Nanobody substitutions against leucyl/phenylalanyl-tRNA--protein transferase

The target was leucyl/phenylalanyl-tRNA--protein transferase from Flavobacteriia.

Target sequence: MYLLDESLFFPDPIVAPDHGLAAIGGDLSIERLLLAYHSGYFPWYNDGEPICWWSPDPRMVFDLKSERPMRITKSMRQSKRNRGYEIRENTCFTDVMKHCGTVKRNDQDGTWINEDMLDAYSKLHELGHAKSVEVFKDNQLVGGLYGIDVPDKKIFCGESMFSLATDASKIAFMHLVEKLQQLDYHLIDAQVYNDHLASLGGVEMDREVFLSYLR

Starting nanobody, numbered sequentially rather than by an antibody scheme: QVQLQESGGGLVQAGGSLRLSCAASGTGFKVLVMGWYRQAPGKERELVASIFIDGIIVYADSVKGRFTISRDNAKNTVYLQMNSLKPEDTAVYYCAVMVYLINGEHSIYSYWGQGTQVTVSS

Predicted complex (target, then binder):
Amino acid sequence: MYLLDESLFFPDPIVAPDHGLAAIGGDLSIERLLLAYHSGYFPWYNDGEPICWWSPDPRMVFDLKSERPMRITKSMRQSKRNRGYEIRENTCFTDVMKHCGTVKRNDQDGTWINEDMLDAYSKLHELGHAKSVEVFKDNQLVGGLYGIDVPDKKIFCGESMFSLATDASKIAFMHLVEKLQQLDYHLIDAQVYNDHLASLGGVEMDREVFLSYLR
Amino acid sequence: QVQLQESGGGLVQAGGSLRLSCAASGTGFKVLVMGWYRQAPGKERELVASIFIDGIIVYADSVKGRFTISRDNAKNTVYLQMNSLKPEDTAVYYCAVMVYLINGEHSIYSYWGQGTQVTVSS
Repeated sequence: MYLLDESLFFPDPIVAPDHGLAAIGGDLSIERLLLAYHSGYFPWYNDGEPICWWSPDPRMVFDLKSERPMRITKSMRQSKRNRGYEIRENTCFTDVMKHCGTVKRNDQDGTWINEDMLDAYSKLHELGHAKSVEVFKDNQLVGGLYGIDVPDKKIFCGESMFSLATDASKIAFMHLVEKLQQLDYHLIDAQVYNDHLASLGGVEMDREVFLSYLR
Repeated sequence: QVQLQESGGGLVQAGGSLRLSCAASGTGFKVLVMGWYRQAPGKERELVASIFIDGIIVYADSVKGRFTISRDNAKNTVYLQMNSLKPEDTAVYYCAVMVYLINGEHSIYSYWGQGTQVTVSS
């Protein structure tokens, strides 16, 4: 595992372990975060630990150039049409991230929020690098997602999403997919596998192939 | 699913010692990072020590030279040996782990224990 210092540098992620934990340390400066995402790294760590930088193999992605980039059900289309949802973009990024970024202890003691990550990504948002899609019902935020936009590489790095109403996060994600397809994006980067992402049509991609999109 | 069992807390006089342990149980995962956090009344939670799968160890400055973290990979257990305890060390101590799932899912998760009280009397 590589120990980062003050220099703006990441090792080539191709040599990282399959689990992807490749470097620790550094900072959450704008410049380092942008270098990380352009290099195929993302930060994910418990508050107070050294920053952990990941580039897993395989990488979970949505292939926006495929015939079916997202699995959209009839139920999802009905929810979009009939539940009174309004989609907004970039109107409450910090609130979206707070809803997504909540770490819960074993059902009892509330949520654990990584304030350094929240602050850093809010600054990225103010500069136009981090973006959110928001779903409202009756002027209340009921779902959304956020991520890091890498438009020069035509990749959107999806960080997290949340849902407080039926299908709200799925509606936000449908909107994102449609928008990025219209902009000729290659991929939504979803970092690591989970069953929810797979149910939406996410697929695993060899890390080397994913990294080729960033070169 | 990963479950954490913490033990070893209690009441001790200043200058004394305690040893905390936390076992991660379950199947189909590899533990990448194990650590201890603490939260005193009215204060934010802070890292005490963490140990990475490759043997890298991090300590908070306030505990360096007094506390020693170690792990037993065969038992997925982390230990915190706390020596020369001070009243300032009084807090709820939480075990935390980062795991990599290896049963066909390539997912990373963080899990937290319920906490154990350590009280250091003057």

All structures and outcomes here were computed predictions, untested by experiment.

Design 1 made M98T/I102R/E105P/S110V in CDR3. M98 had touched target W44 and W54, E105 target Y193, and S110 target W44 and N46, while I102 had no steady partner. Introducing these substitutions increased predicted affinity, making this design the incumbent, the base for further changes. T98 and V110 contacted target W44, R102 stayed free, and P105 formed a backbone hydrogen bond with target D195. Removing a negative charge beside that aspartate may have helped, though no substitution was tested alone.

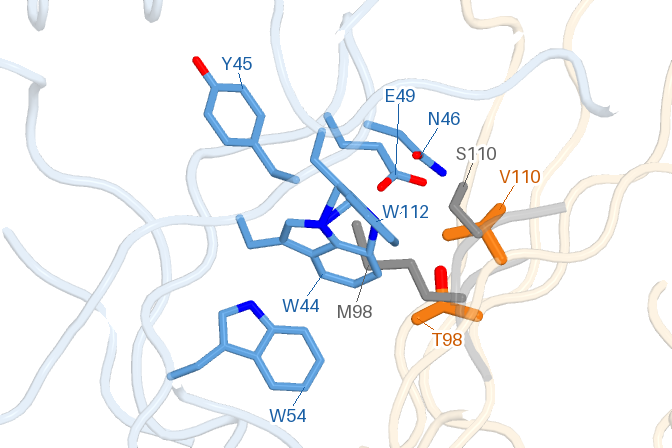
M98T and S110V near target W44, N46 and W54, with old side chains gray, new ones orange and target residues blue. Dashes in these pictures mark polar contacts in a single prediction; the discussion ignores those that don't recur across predictions.

Design 2 made V33I/L101Q. In CDR1, V33 had only grazed target L21 and E49, and L101 in CDR3 had no steady contact. Modelling suggested that the pair enhanced recognition, and both were carried into the new incumbent. I33 rested against target L21 while Q101 stayed free, so the longer hydrophobic side chain was the likelier contributor.

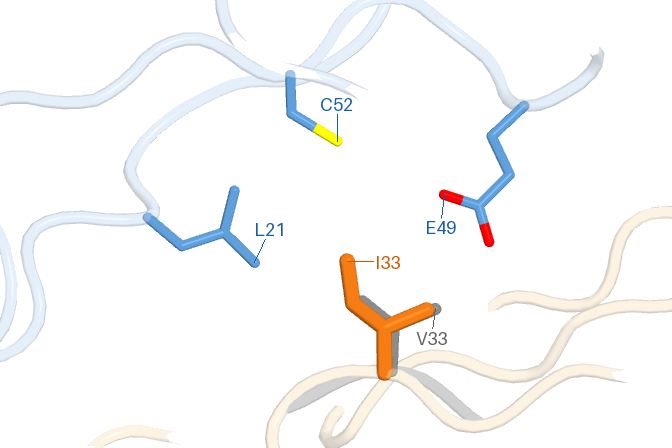
V33I near target L21, E49 and C52.

Design 3 made L32W/R102Y/H106Y/S107D. In the incumbent, L32 touched target H19 and W54, R102 now reached target P58 and E204, H106 touched target N194, and S107 hydrogen-bonded to the backbone of target Y193. The predicted interface was far worse, and the incumbent stayed. The binder shifted, Y102 lost the salt bridge to target E204, and Y106 replaced position 107 as the backbone partner of target Y193. Aspartate probably substituted poorly for serine's hydroxyl.

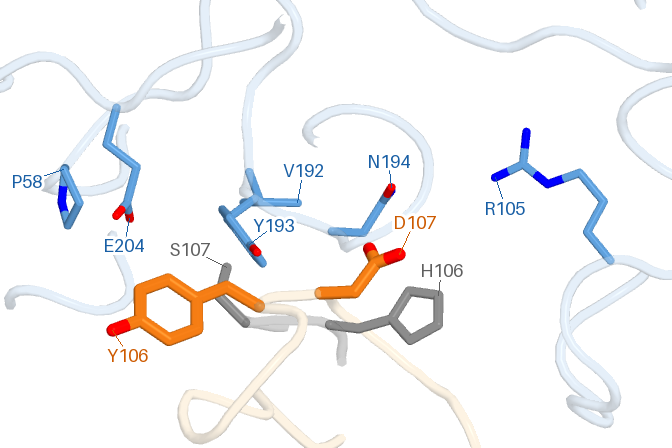
H106Y and S107D near target Y193 and N194.

Design 4 made Q101R/P105S/H106E/V110S. Q101 had been free, while the other three contacted target D195, N194 and W44 respectively. For this set, predicted binding was lower, and it was dropped. S105 kept the backbone bond and E106 gained a salt bridge to target R105. S110 traded target W44 for a hydrogen bond to target N46, perhaps a poor exchange for nonpolar contact.

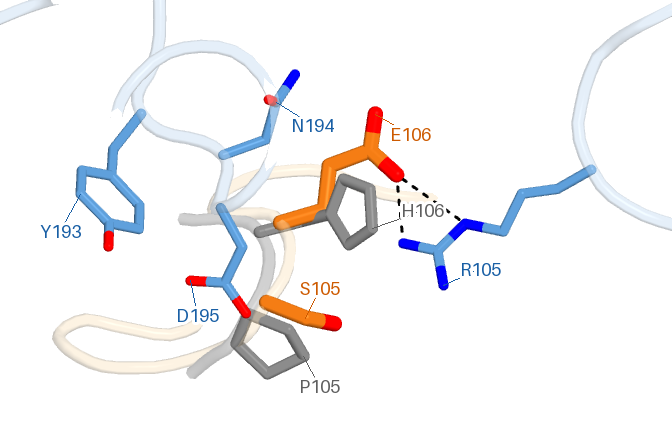
H106E and P105S near target R105, N194 and D195.

Design 5 made L32K/S107Q, changing the leucine against target H19 and W54 and the serine bonded to target Y193. With this pair included, the binder was expected to fall far short of the incumbent. In a shifted pose, K32 bonded to the backbone of target H19, and Q107 to that of target A190 and V192. Glutamine may have been too long to preserve serine's pairing.

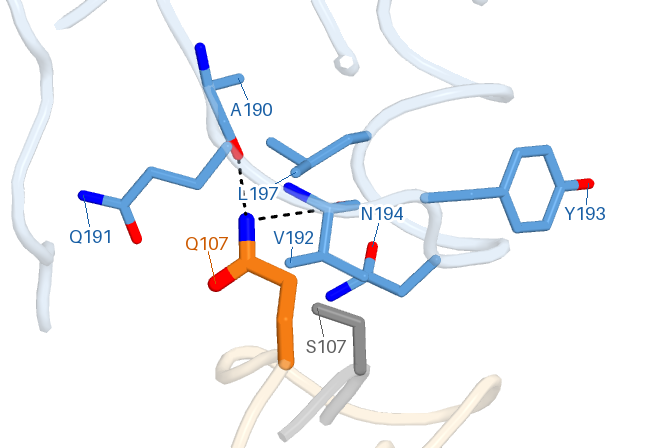
S107Q near target A190, V192 and Y193, with the old binder laid onto the new pose.

Design 6 made T98N/S107A/I108P/Y109L. T98 had touched target W44, S107 target Y193, and Y109 target Q108, while I108 sat among target H19, W44, W54 and V192. Applied to the incumbent, the set strongly disfavored predicted binding. P108 retained only the tryptophans, N98 grazed them, and A107 and L109 lost steady contact. Losing serine's hydroxyl and constraining the backbone with proline may have loosened CDR3.

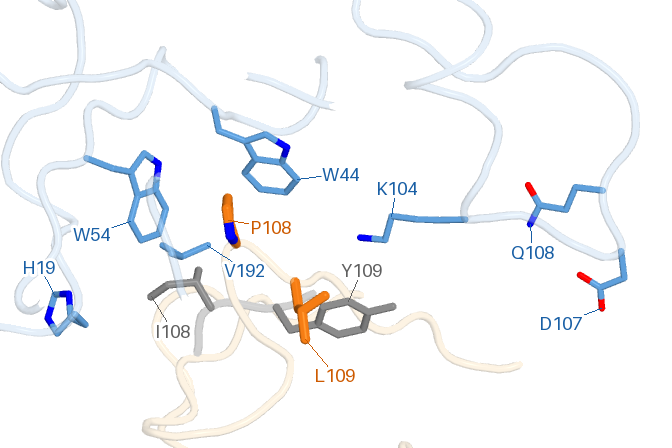
I108P and Y109L near target W44, W54 and Q108.

Design 7 made T98A/R102N, replacing the threonine against target W44 and the arginine at target P58 and E204. Introducing them greatly decreased predicted affinity relative to the incumbent. Neither new residue held a contact, the binder moved, and the backbone pairing with target Y193 and D195 disappeared. Either original side chain, or both, may have braced the loop.

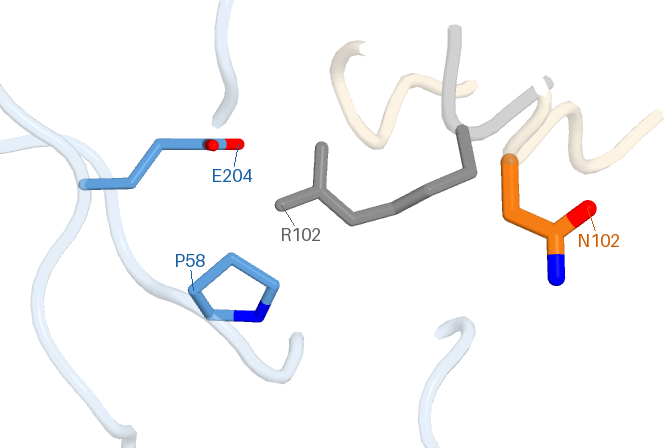
R102N near target P58 and E204.

Design 8 made I33A/Y100W/H106W/V110I, at positions touching target L21, H19, N194 and W44 respectively. Modelling suggested that this severely hindered recognition, so the incumbent remained. A33 lost contact, and in an altered pose W106 reached target G158 through M161 while I110 met target T111 and W112. The bulkier CDR3 probably did not fit the earlier arrangement.

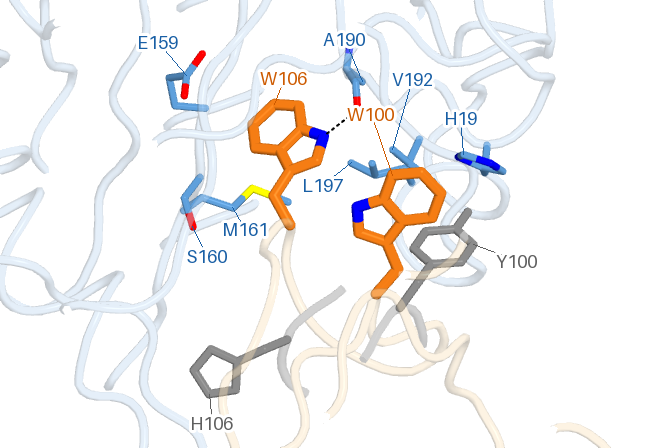
H106W and Y100W near target H19, M161 and V192, with the old binder laid onto the new pose.

Design 9 made H106N/Y109R, where the old residues touched target N194 and Q108. The predicted interface was about equal to that of the incumbent, which was retained. N106 still touched target N194, and R109 formed a salt bridge with target D109. Both positions apparently tolerated these polar replacements, but the new charge pair brought no evident net gain.

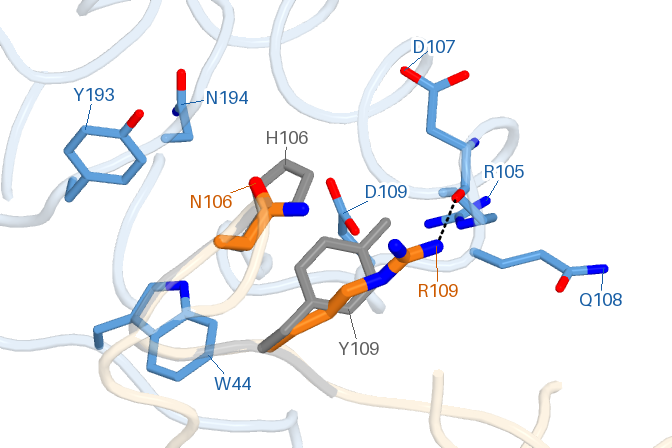
Y109R and H106N near target Q108, D109 and N194.

Design 10 made S50N/D54V/P105E/Y111W. In CDR2, S50 had hydrogen-bonded to target E49 and D54 had touched target M1. P105 had bonded to target D195, and Y111 had grazed target Q108. For this set, predicted binding was far below the incumbent's. The first three positions kept their partners, so contacts explained little, though E105 may have restored repulsion with target D195.

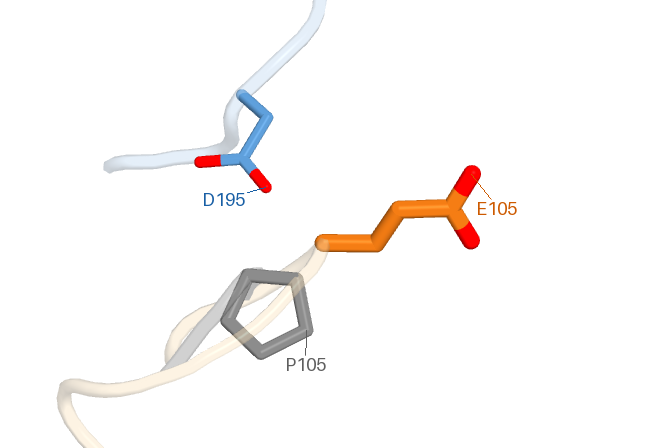
P105E beside target D195.

Design 11 made L32H/S50N/G104H/I108L. L32 and I108 had shared target H19 and W54, S50 had bonded to target E49, and G104 had skimmed target Y193 and D195. With these included, the binder was expected to underperform the incumbent by a wide margin. It could not be placed reliably on the target, leaving the cause unresolved.

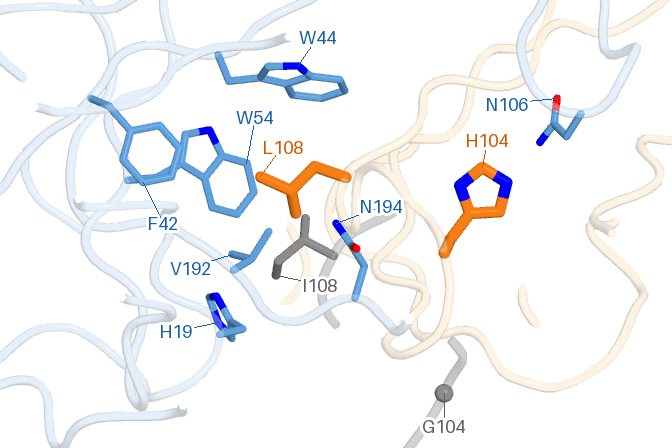
I108L and G104H with target H19, W44, W54 and V192.

Design 12 made F52T/D54F/R102H/P105H. F52 had lain against target M1, P50 and C52, and D54 against target M1, while R102 and P105 held target E204 and D195 respectively. Applied to the incumbent, the set disfavored predicted binding. T52 and H102 lost their contacts, while F54 reached target L21 and H105 bonded to target E204. These gains may have only partly replaced the original ring and salt bridge.

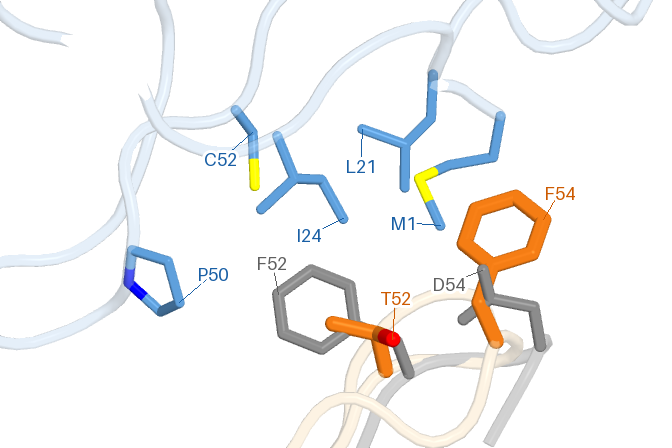
F52T and D54F near target M1, L21, P50 and C52.

Design 13 made F52G/D54E/Y100S/Y109W. F52 and D54 had shared target M1, Y100 had touched target H19, and Y109 target Q108. Introducing these into the incumbent sharply decreased predicted affinity. No dependable binding geometry emerged, so blaming the two lost aromatic rings would be conjecture.

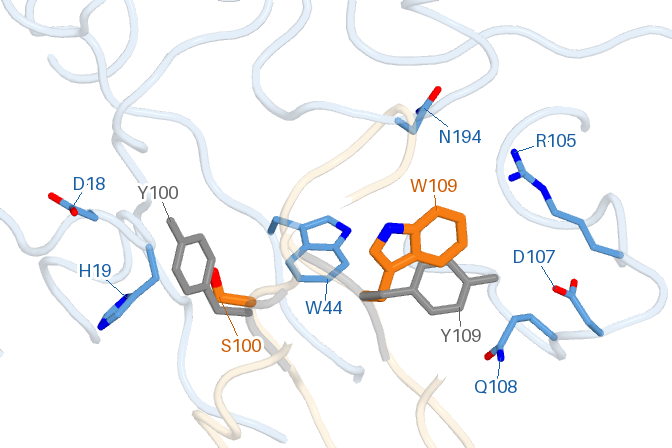
Y109W and Y100S near target H19 and Q108, with the variant laid onto the earlier pose.

Design 14 made F52S/Y100R/I108V/Y111H. F52 had covered target M1, P50 and C52, Y100 target H19, and I108 the patch around target W44, while Y111 grazed target Q108. Modelling suggested much poorer recognition than the incumbent's. R100 bonded to the backbone of target H19, but S52 kept only target M1, and V108 only target W44 and W54. The smaller side chains probably underfilled both hydrophobic patches.

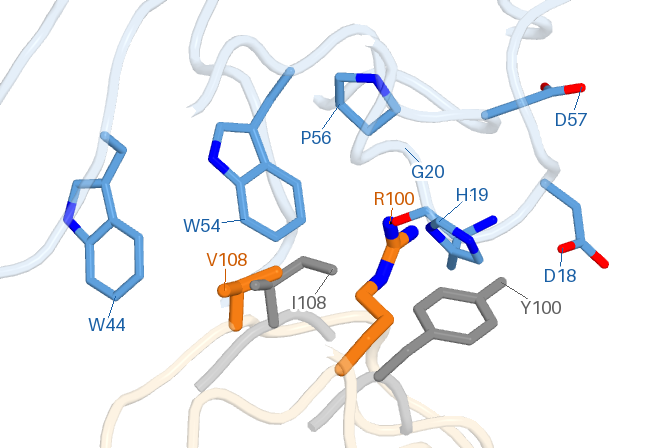
Y100R and I108V near target H19, W44 and W54.

Design 15 made P105Y/Y109L, at positions contacting target D195 and Q108. The predicted interface was worse than the incumbent's. Y105 lay against target Y193 and E204 without the earlier backbone bond, L109 was free, and binder R102 lost its salt bridge. The tyrosine may have displaced that arginine from target E204.

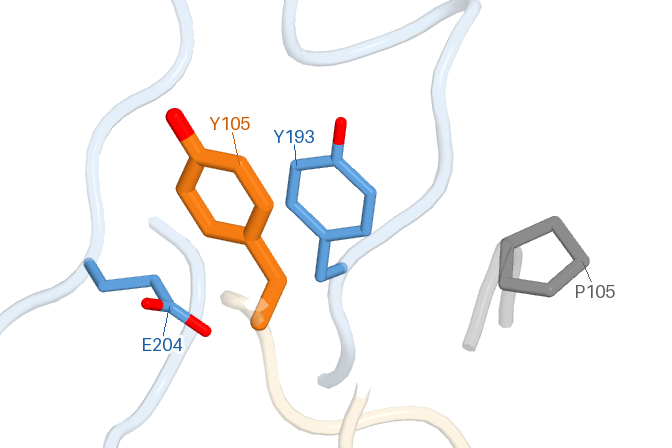
P105Y near target Y193 and E204, with the old binder laid onto the new pose.

Design 16 made I33R/S107G/I108N/Y109R. The old residues had contacted, in order, target L21, Y193, the W44 patch and Q108. For this set, predicted binding was much lower than the incumbent's. R33 gained a salt bridge to target E49, but G107 lost its hydrogen bonds and N108 kept only the target tryptophans. A more flexible, more polar CDR3 probably suited that aromatic surface poorly.

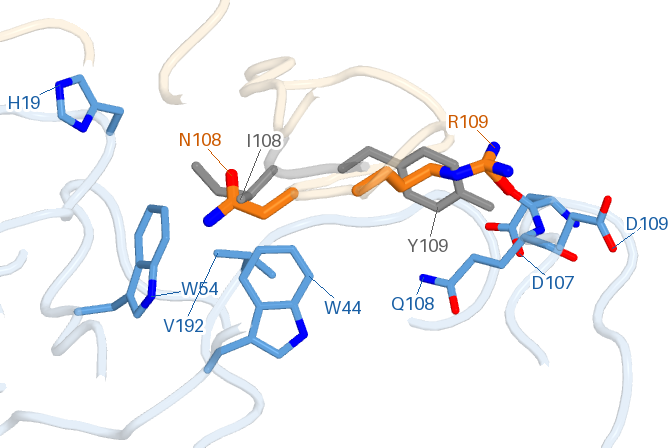
I108N and Y109R near target W44, W54 and D109.

Design 17 made I33T/R102K/P105A/V110S, at positions contacting target L21, E204, D195 and W44 respectively. With these included, the binder was expected to trail the incumbent badly. T33 and K102 had no steady partners, A105 touched target Y193, and S110 only brushed target W44 and N46. Lost nonpolar contact may have contributed, and here lysine's charge did not preserve arginine's salt bridge.

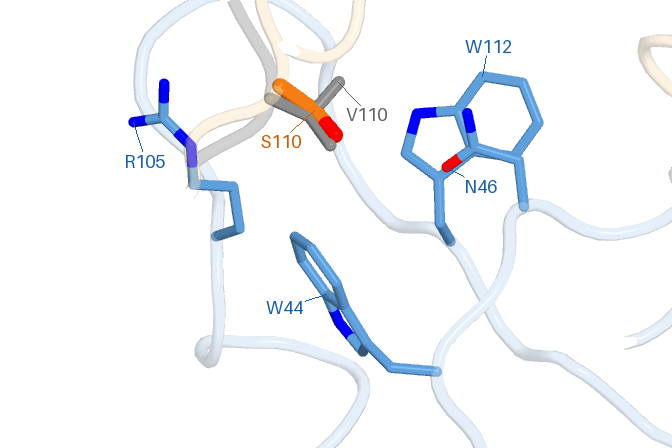
V110S near target W44 and N46.

Design 18 made S50M/F52W/T98S/G104Y. S50 had bonded to target E49, F52 had covered the target M1 patch, T98 had touched target W44, and G104 had skimmed target Y193 and D195. Applied to the incumbent, the set strongly disfavored predicted binding. M50 lost the hydrogen bond, S98 lost contact, W52 reached target I24, and Y104 met target E204 as binder R102 left it. Added bulk may have forced the accompanying shift in pose.

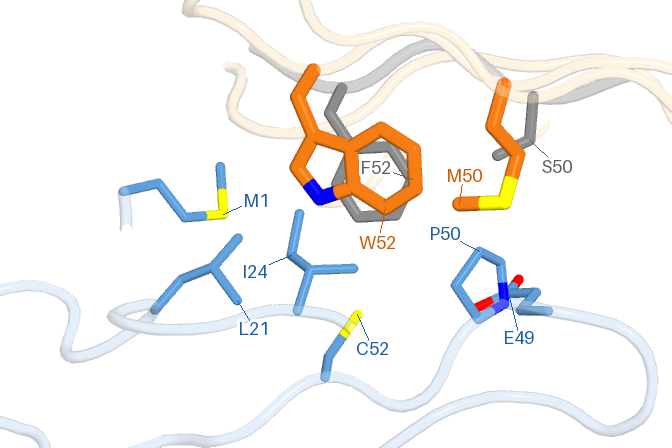
F52W and S50M near target M1, I24, E49 and P50.

Design 2 was the best overall. It carried V33I/M98T/L101Q/I102R/E105P/S110V, had a confidently modelled interface, and was predicted to bind far better than the start.

Final sequence: QVQLQESGGGLVQAGGSLRLSCAASGTGFKVLIMGWYRQAPGKERELVASIFIDGIIVYADSVKGRFTISRDNAKNTVYLQMNSLKPEDTAVYYCAVTVYQRNGPHSIYVYWGQGTQVTVSS

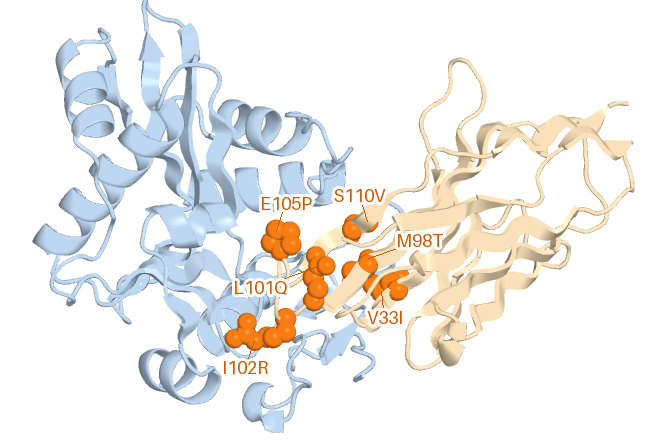
The final complex, with the target pale blue, the binder pale orange and side chains differing from the start as orange spheres.

The predictions favored close-fitting hydrophobic contacts, although every design changed several residues, so individual roles remained inferences. Binder I108, T98 and V110 covered target W44, with I108 and L32 also meeting target H19 and W54, and Y100 meeting target H19. Binder I33 reached target L21, and the ring of F52 covered target M1, P50 and C52. The favored polar contacts were a small hydroxyl residue at binder 107 pairing with the backbone of target Y193, proline at 105 bonding through its backbone to target D195, arginine at 102 reaching target E204, and serine at 50 bonding to target E49. Binder positions 106 and 109 tolerated asparagine and arginine together.

The predictions argued against shrinking binder F52 or I108, replacing L32, T98, R102 or S107, putting bulky rings at 104 through 106, or placing an acid beside target D195. New salt bridges did not rescue designs that gave up hydrophobic contacts.